Binder variants against a putative pterin-4-alpha-carbinolamine dehydratase

The target was a putative pterin-4-alpha-carbinolamine dehydratase from Agromyces.

Target sequence: MAGGPAGEQHGRMDRHTLLSREDVATDLEGSGFRHDGERLTAEFRTADFASAVRLLDTVAVEADSMNHHPDVHLGWGRIEFDLLSHDVGGVTARDVALARRIGEIASEQGAAVG

Starting minibinder sequence: MNISLKDDRRIFEKSFDFAFKNLKDEPEYHLKRESAKEEDGYRIFEFTLTEDGKARLIIAIKKDGKKVTADVTLYKNGEVIDKLLIE

The predicted pose of the binder on its target:
């Protein structure tokens, strides 16, 4: 093994590094999210509209604390979250972190991956 | 600004419920947070709620002593269509 850590490109821009479908697959396991080639997306089913809004409310608090916010599609008994880092034009580690957190919140509230 | 889960969940819940009741003709909503800023002791969030971006919600959250309150304004087509004070 001739290529030690010194031979790899690990820049201080890791939080701005675009991540591919392969890069994030393991980190997204169990979250309900997938990388669709452009963004991270997940859809969750809830018992009714009020339940979907309750999920949104909790996610909004988390997104604010992380200063990173999803696009949300909301209807009766369903909610979809789409994550993209617009400043770099793709999926970054910040998107993955929020996706994992949303998945945890959805699981805690009993929302089914849809 | 730090967010208490109970207080801010209450504010967001009431704000979104208020907005969605006023926009009841939509088969679904496309919510995007446009900005967040602090101004004059308020933490102000701006959202668009529809795909065309013409429905907008502004939530101005303030901590007044131990209480968290909010001034909520709903716009449609650039005009205020309703307001809510959350105490």

Nothing here was measured: the structures were predicted, and every binding outcome was inferred from them.

Trial 1 assessed R43M against the starting design, the initial running best. The predicted verdict was a loss. Arg43, on the binder's second strand, had formed a salt bridge with target Asp64, which uncharged methionine cannot do. The variant could not be placed reliably on the target.

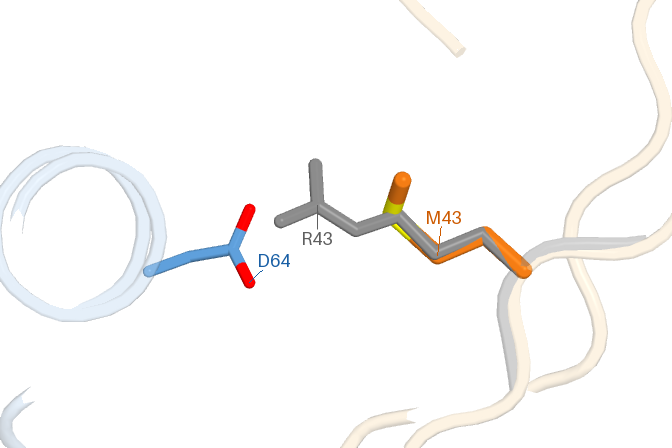
R43M overlaid on the earlier pose beside target Asp64, with the old side chain gray, the new one orange and the target blue. Each close-up shows one of several predicted models, with close polar atoms joined by dashes; a bond that most other predictions lack is treated as absent in the text.

Once R9L was made in trial 2, the predicted interaction was undermined. Arg9, in the binder's first helix, had hydrogen-bonded to target Thr58. No dependable complex emerged, but leucine's side chain has no donor to keep that bond.

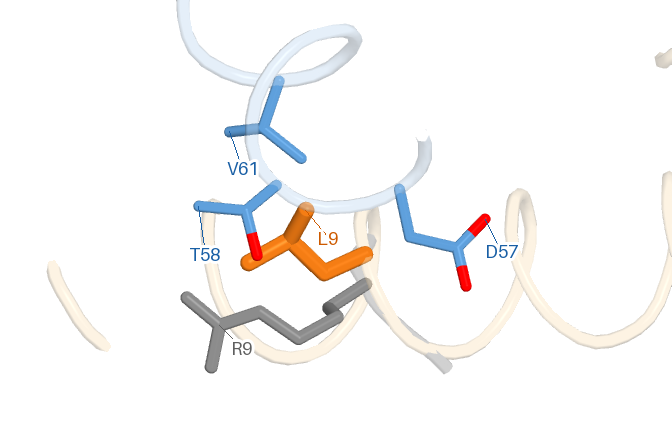
R9L overlaid on the earlier pose, with target Asp57, Thr58 and Val61.

For F20M in trial 3, predicted binding was down. Phe20, also in the binder's first helix, had rested against a hydrophobic patch of target Phe49, Val53, Leu56 and Leu74. Flexible methionine may cover it less well than a flat ring, though its placement was uncertain.

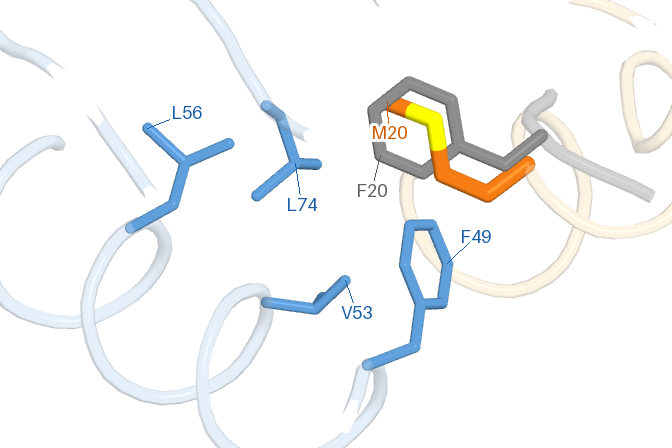
F20M with target Phe49, Val53, Leu56 and Leu74.

With F20N in the binder, in trial 4, modelled binding worsened. The new contacts could not be trusted, but a small, polar amide is probably a poor partner for the same nonpolar patch.

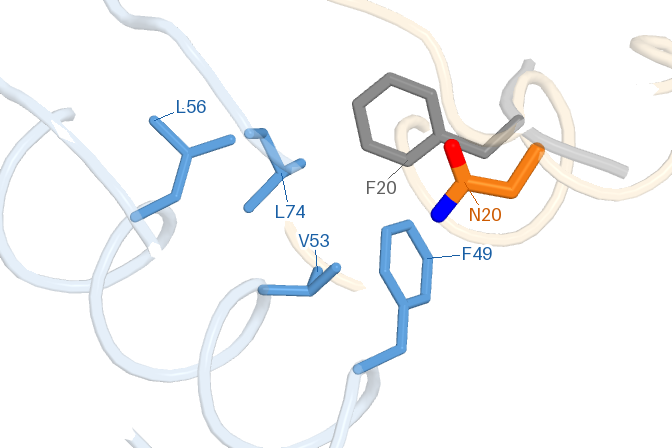
F20N overlaid on the earlier pose, with target Phe49, Val53, Leu56 and Leu74.

Trial 5 tested P27L, and the prediction was a loss. Pro27, in a binder loop, had only grazed target Gly75, and the variant's position was unresolved, so the contacts did not explain the result. Proline may have held the loop in shape.

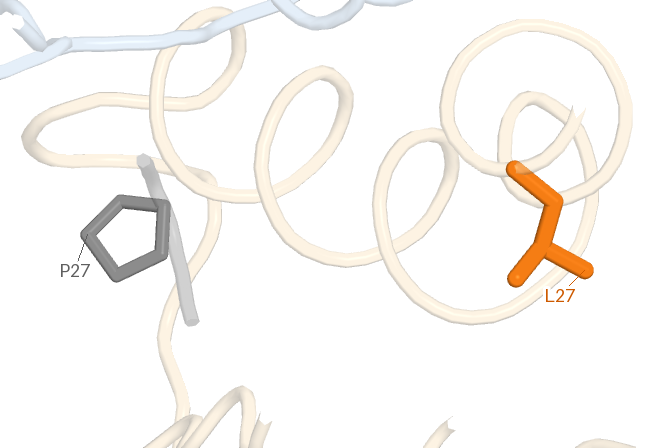
P27L overlaid on the earlier pose, with no target residue near enough to draw.

Making F20Y in trial 6 weakened the modelled interaction. Tyrosine kept the ring of binder Phe20 but added a hydroxyl, which may be too bulky or too polar for the target's hydrophobic patch. There was no reliable structure to settle which.

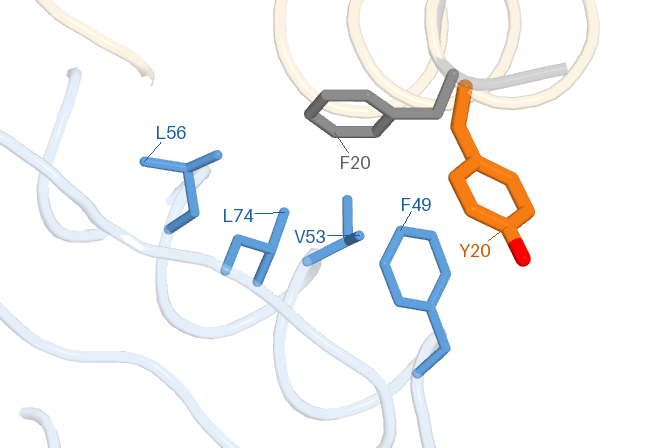
F20Y overlaid on the earlier pose, with target Phe49, Val53, Leu56 and Leu74.

The call for E28T in trial 7 was that predicted binding fell. Glu28, in the loop just before the binder's first strand, had made a salt bridge with target Arg78. Short, neutral threonine cannot supply that charge, a likely cause, although the variant's binding mode was unclear.

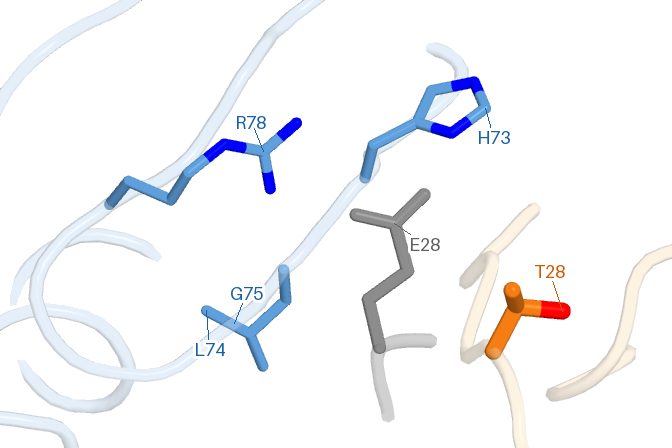
E28T overlaid on the earlier pose, with target His73, Leu74, Gly75 and Arg78.

With E28Y in trial 8, computed binding worsened. An aromatic ring can lie against arginine, but no convincing arrangement appeared. Taken with threonine, this suggested that target Arg78 is better served by a negative charge than by a neutral side chain, small or large.

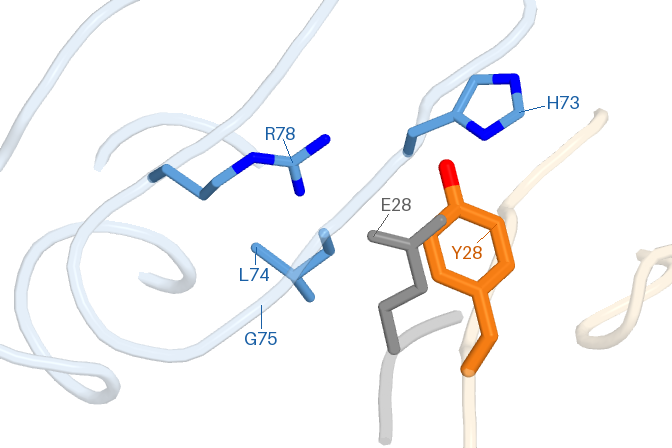
E28Y overlaid on the earlier pose, with target His73, Leu74, Gly75 and Arg78.

Trial 9 assessed Y29A, a predicted loss. Tyr29, on the binder's first strand, had packed against target Phe49 and Leu74 and shared a backbone hydrogen bond with the latter. Alanine could in principle keep that bond, so lost packing was the likelier cause, though the new geometry was doubtful.

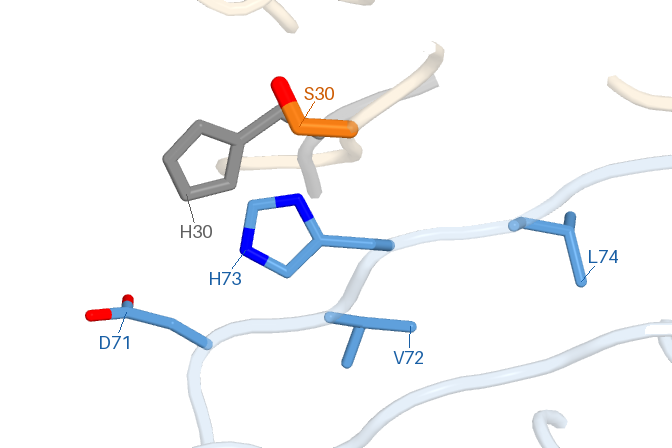
Y29A overlaid on the earlier pose, with target Phe49 and Leu74.

Once Y29I was made in trial 10, the expected interaction was weaker. Isoleucine is hydrophobic and suits strands, yet it gave no well-defined complex. Reaching both target Phe49 and Leu74 may take the length and flat face of a ring.

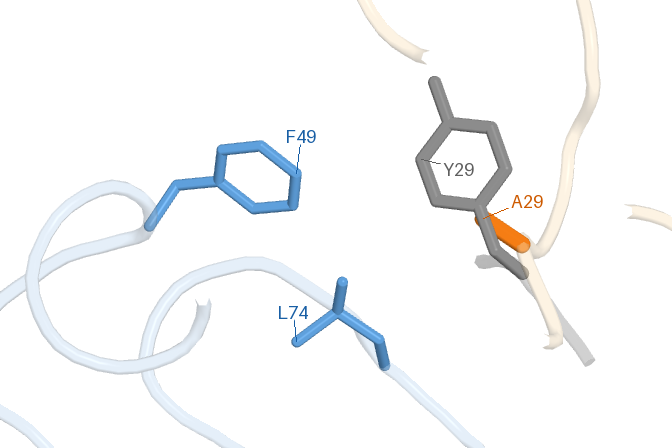
Y29I overlaid on the earlier pose, with target Phe49 and Leu74.

For H30S in trial 11, modelled binding was down. His30, on the binder's first strand, had lain against target His73. Serine is probably too small to reproduce that contact, though where the variant sat remained uncertain.

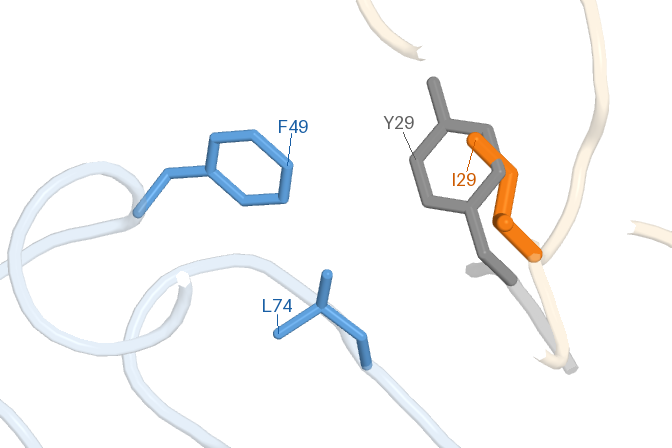
H30S with target Asp71, Val72, His73 and Leu74.

With H30K in trial 12, predicted binding worsened. Lysine offered length and a positive charge, but no trustworthy contacts resulted. Like serine it lacks a ring, which hinted that histidine's shape suits target His73.

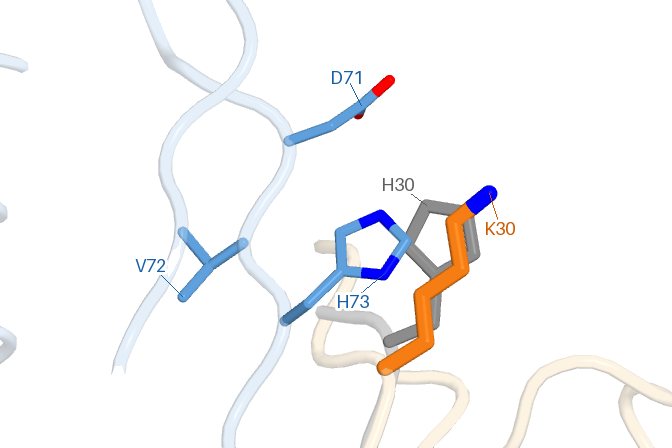
H30K with target Asp71, Val72 and His73.

Trial 13 tested F20I, and the computed verdict was a loss. Isoleucine is nonpolar but branches near the backbone, and probably cannot span the target patch that binder Phe20 had covered. Its placement was unreliable, and the starting design remained the running best.

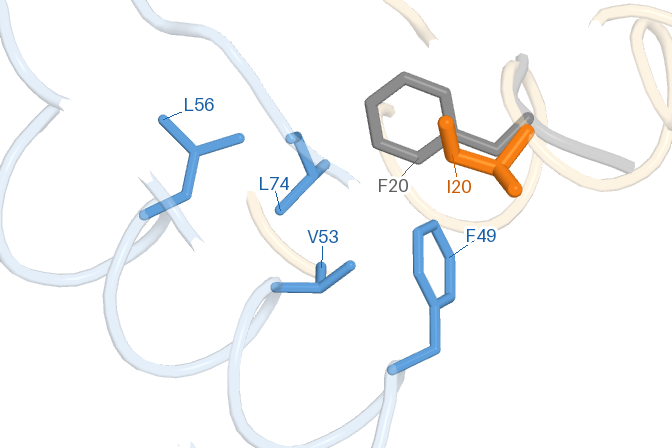
F20I overlaid on the earlier pose, with target Phe49, Val53, Leu56 and Leu74.

Once L5K was made in trial 14, the predicted interaction was greatly strengthened. Leu5, early in the binder's first helix, had packed against target Val61. Lysine kept that contact and added a salt bridge with target Glu62. Its hydrocarbon stem and charged tip appeared well matched to a spot where a nonpolar residue adjoins an acidic one. The replacement was carried into the running best.

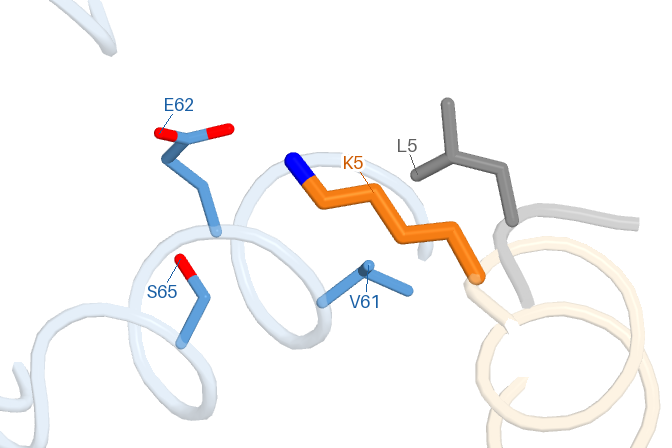
L5K with target Val61, Glu62 and Ser65.

The call for F20L in trial 15 was that predicted binding fell sharply. Binder Leu20 still met target Phe49, Val53 and Leu74, but no longer reached target Leu56 as phenylalanine had. Binder Tyr29 also lost its packing against target Leu74. The ring therefore seemed both to fill the patch and to support a neighboring contact, and Phe20 was retained.

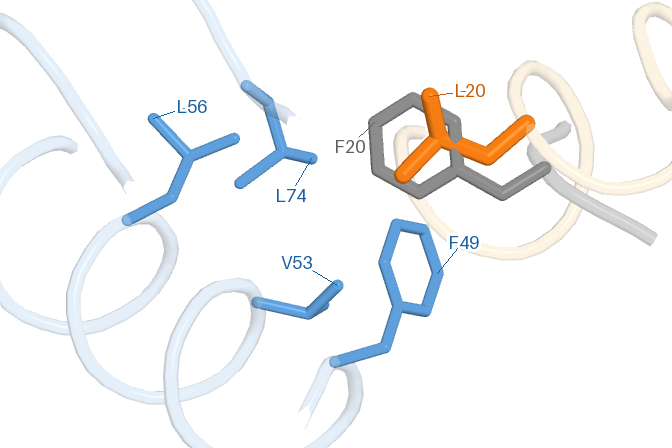
F20L with target Phe49, Val53, Leu56 and Leu74.

With L31E in trial 16, modelled binding worsened greatly. In the running best, Leu31 on the binder's first strand had packed against target Val72 and made a backbone hydrogen bond to it. The variant had no dependable placement, plausibly because burying a carboxylate among nonpolar side chains is costly. It was dropped.

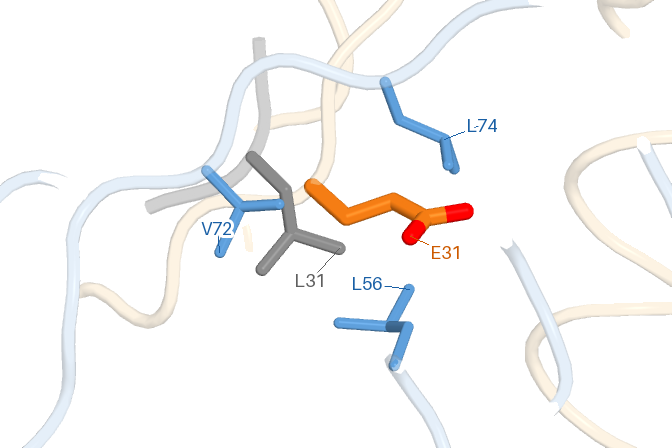
L31E overlaid on the earlier pose, with target Leu56, Val72 and Leu74.

Trial 17 assessed L31I, and the predicted verdict was a gain. Binder Ile31 kept the backbone bond to target Val72, while its side chain traded contact with that residue for target Leu56 and Leu74. Isoleucine's branching favors strands and may also have aimed it better at the hydrophobic patch. It joined L5K in the running best.

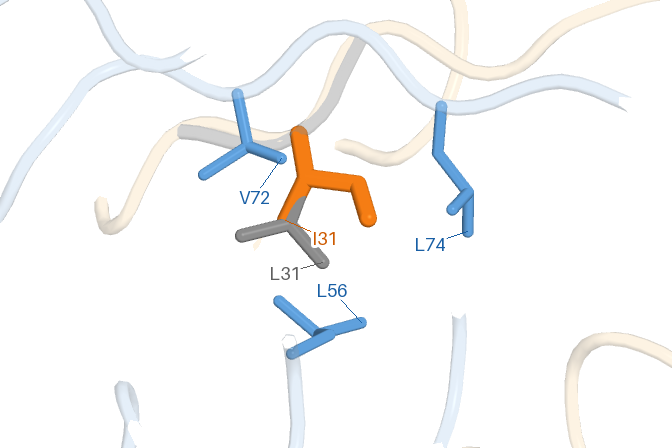
L31I with target Leu56, Val72 and Leu74.

Making D8L in trial 18 strengthened the computed interaction. In the running best, Asp8 of the binder's first helix had sat close to target Asp64, putting two negative charges together. Leucine removed that pairing and packed against target Val61 and Asp64, while binder Ile31 picked up packing against target Val72. Relief of repulsion and added packing may both have helped. The replacement was kept.

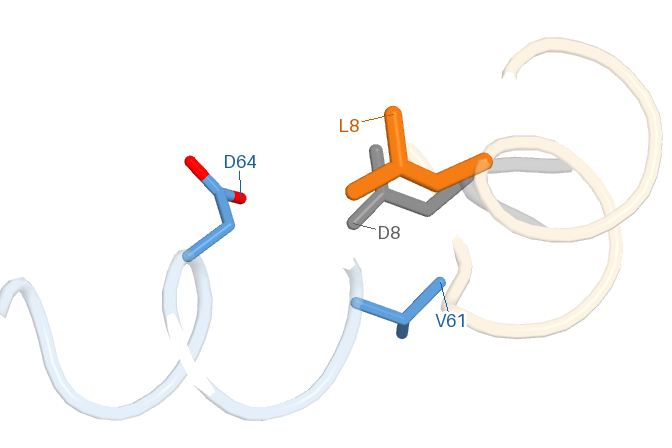
D8L with target Val61 and Asp64.

For F16V in trial 19, predicted binding was far down. Phe16, in the binder's first helix, had pressed against target Leu56, whereas valine only brushed target Val53 and Asp57. Binder Phe20 also lost its packing with target Leu56, and binder Ile31 with target Leu56 and Val72. The large ring apparently braced the surrounding hydrophobic cluster, and it was retained.

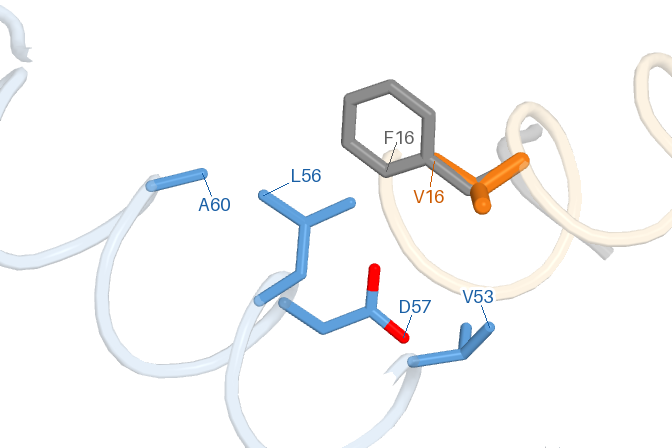
F16V with target Val53, Leu56, Asp57 and Ala60.

The best design overall carried L5K/D8L/L31I. It was predicted to bind far better than the start, with a confidently modelled interface.

Final sequence: MNISKKDLRRIFEKSFDFAFKNLKDEPEYHIKRESAKEEDGYRIFEFTLTEDGKARLIIAIKKDGKKVTADVTLYKNGEVIDKLLIE

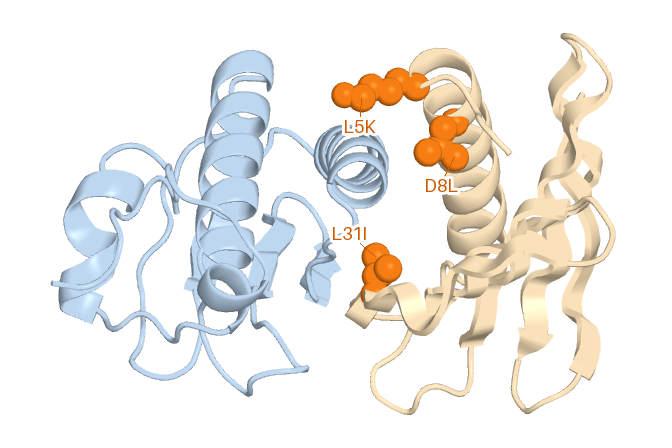
The whole final complex, with the target pale blue, the binder pale orange and the side chains of L5K/D8L/L31I as orange spheres.

The predictions favored a binder that covers target Phe49, Val53, Leu56, Val72 and Leu74 with well-fitted nonpolar surfaces: phenylalanine at binder positions 16 and 20, tyrosine at 29 and isoleucine at 31. Binder residues 29 and 31 also paired their backbones with target Leu74 and Val72, and the histidine between them lay against target His73. Along the target's helix, leucine was favored at binder position 8, against target Val61 and Asp64.

Around this packing, the predictions favored complementary charges: binder Lys5 with target Glu62, binder Glu28 with target Arg78, and binder Arg43 with target Asp64. In the final design, binder Arg9 both bridged to target Asp57 and hydrogen-bonded to target Thr58. The predictions disfavored neutral side chains at those four binder positions, an acid at 8 or 31, and leucine in place of binder Pro27. They also argued against shrinking the aromatic residues or treating hydrophobic side chains as interchangeable, above all at binder position 20, where no replacement tried, even tyrosine, matched phenylalanine.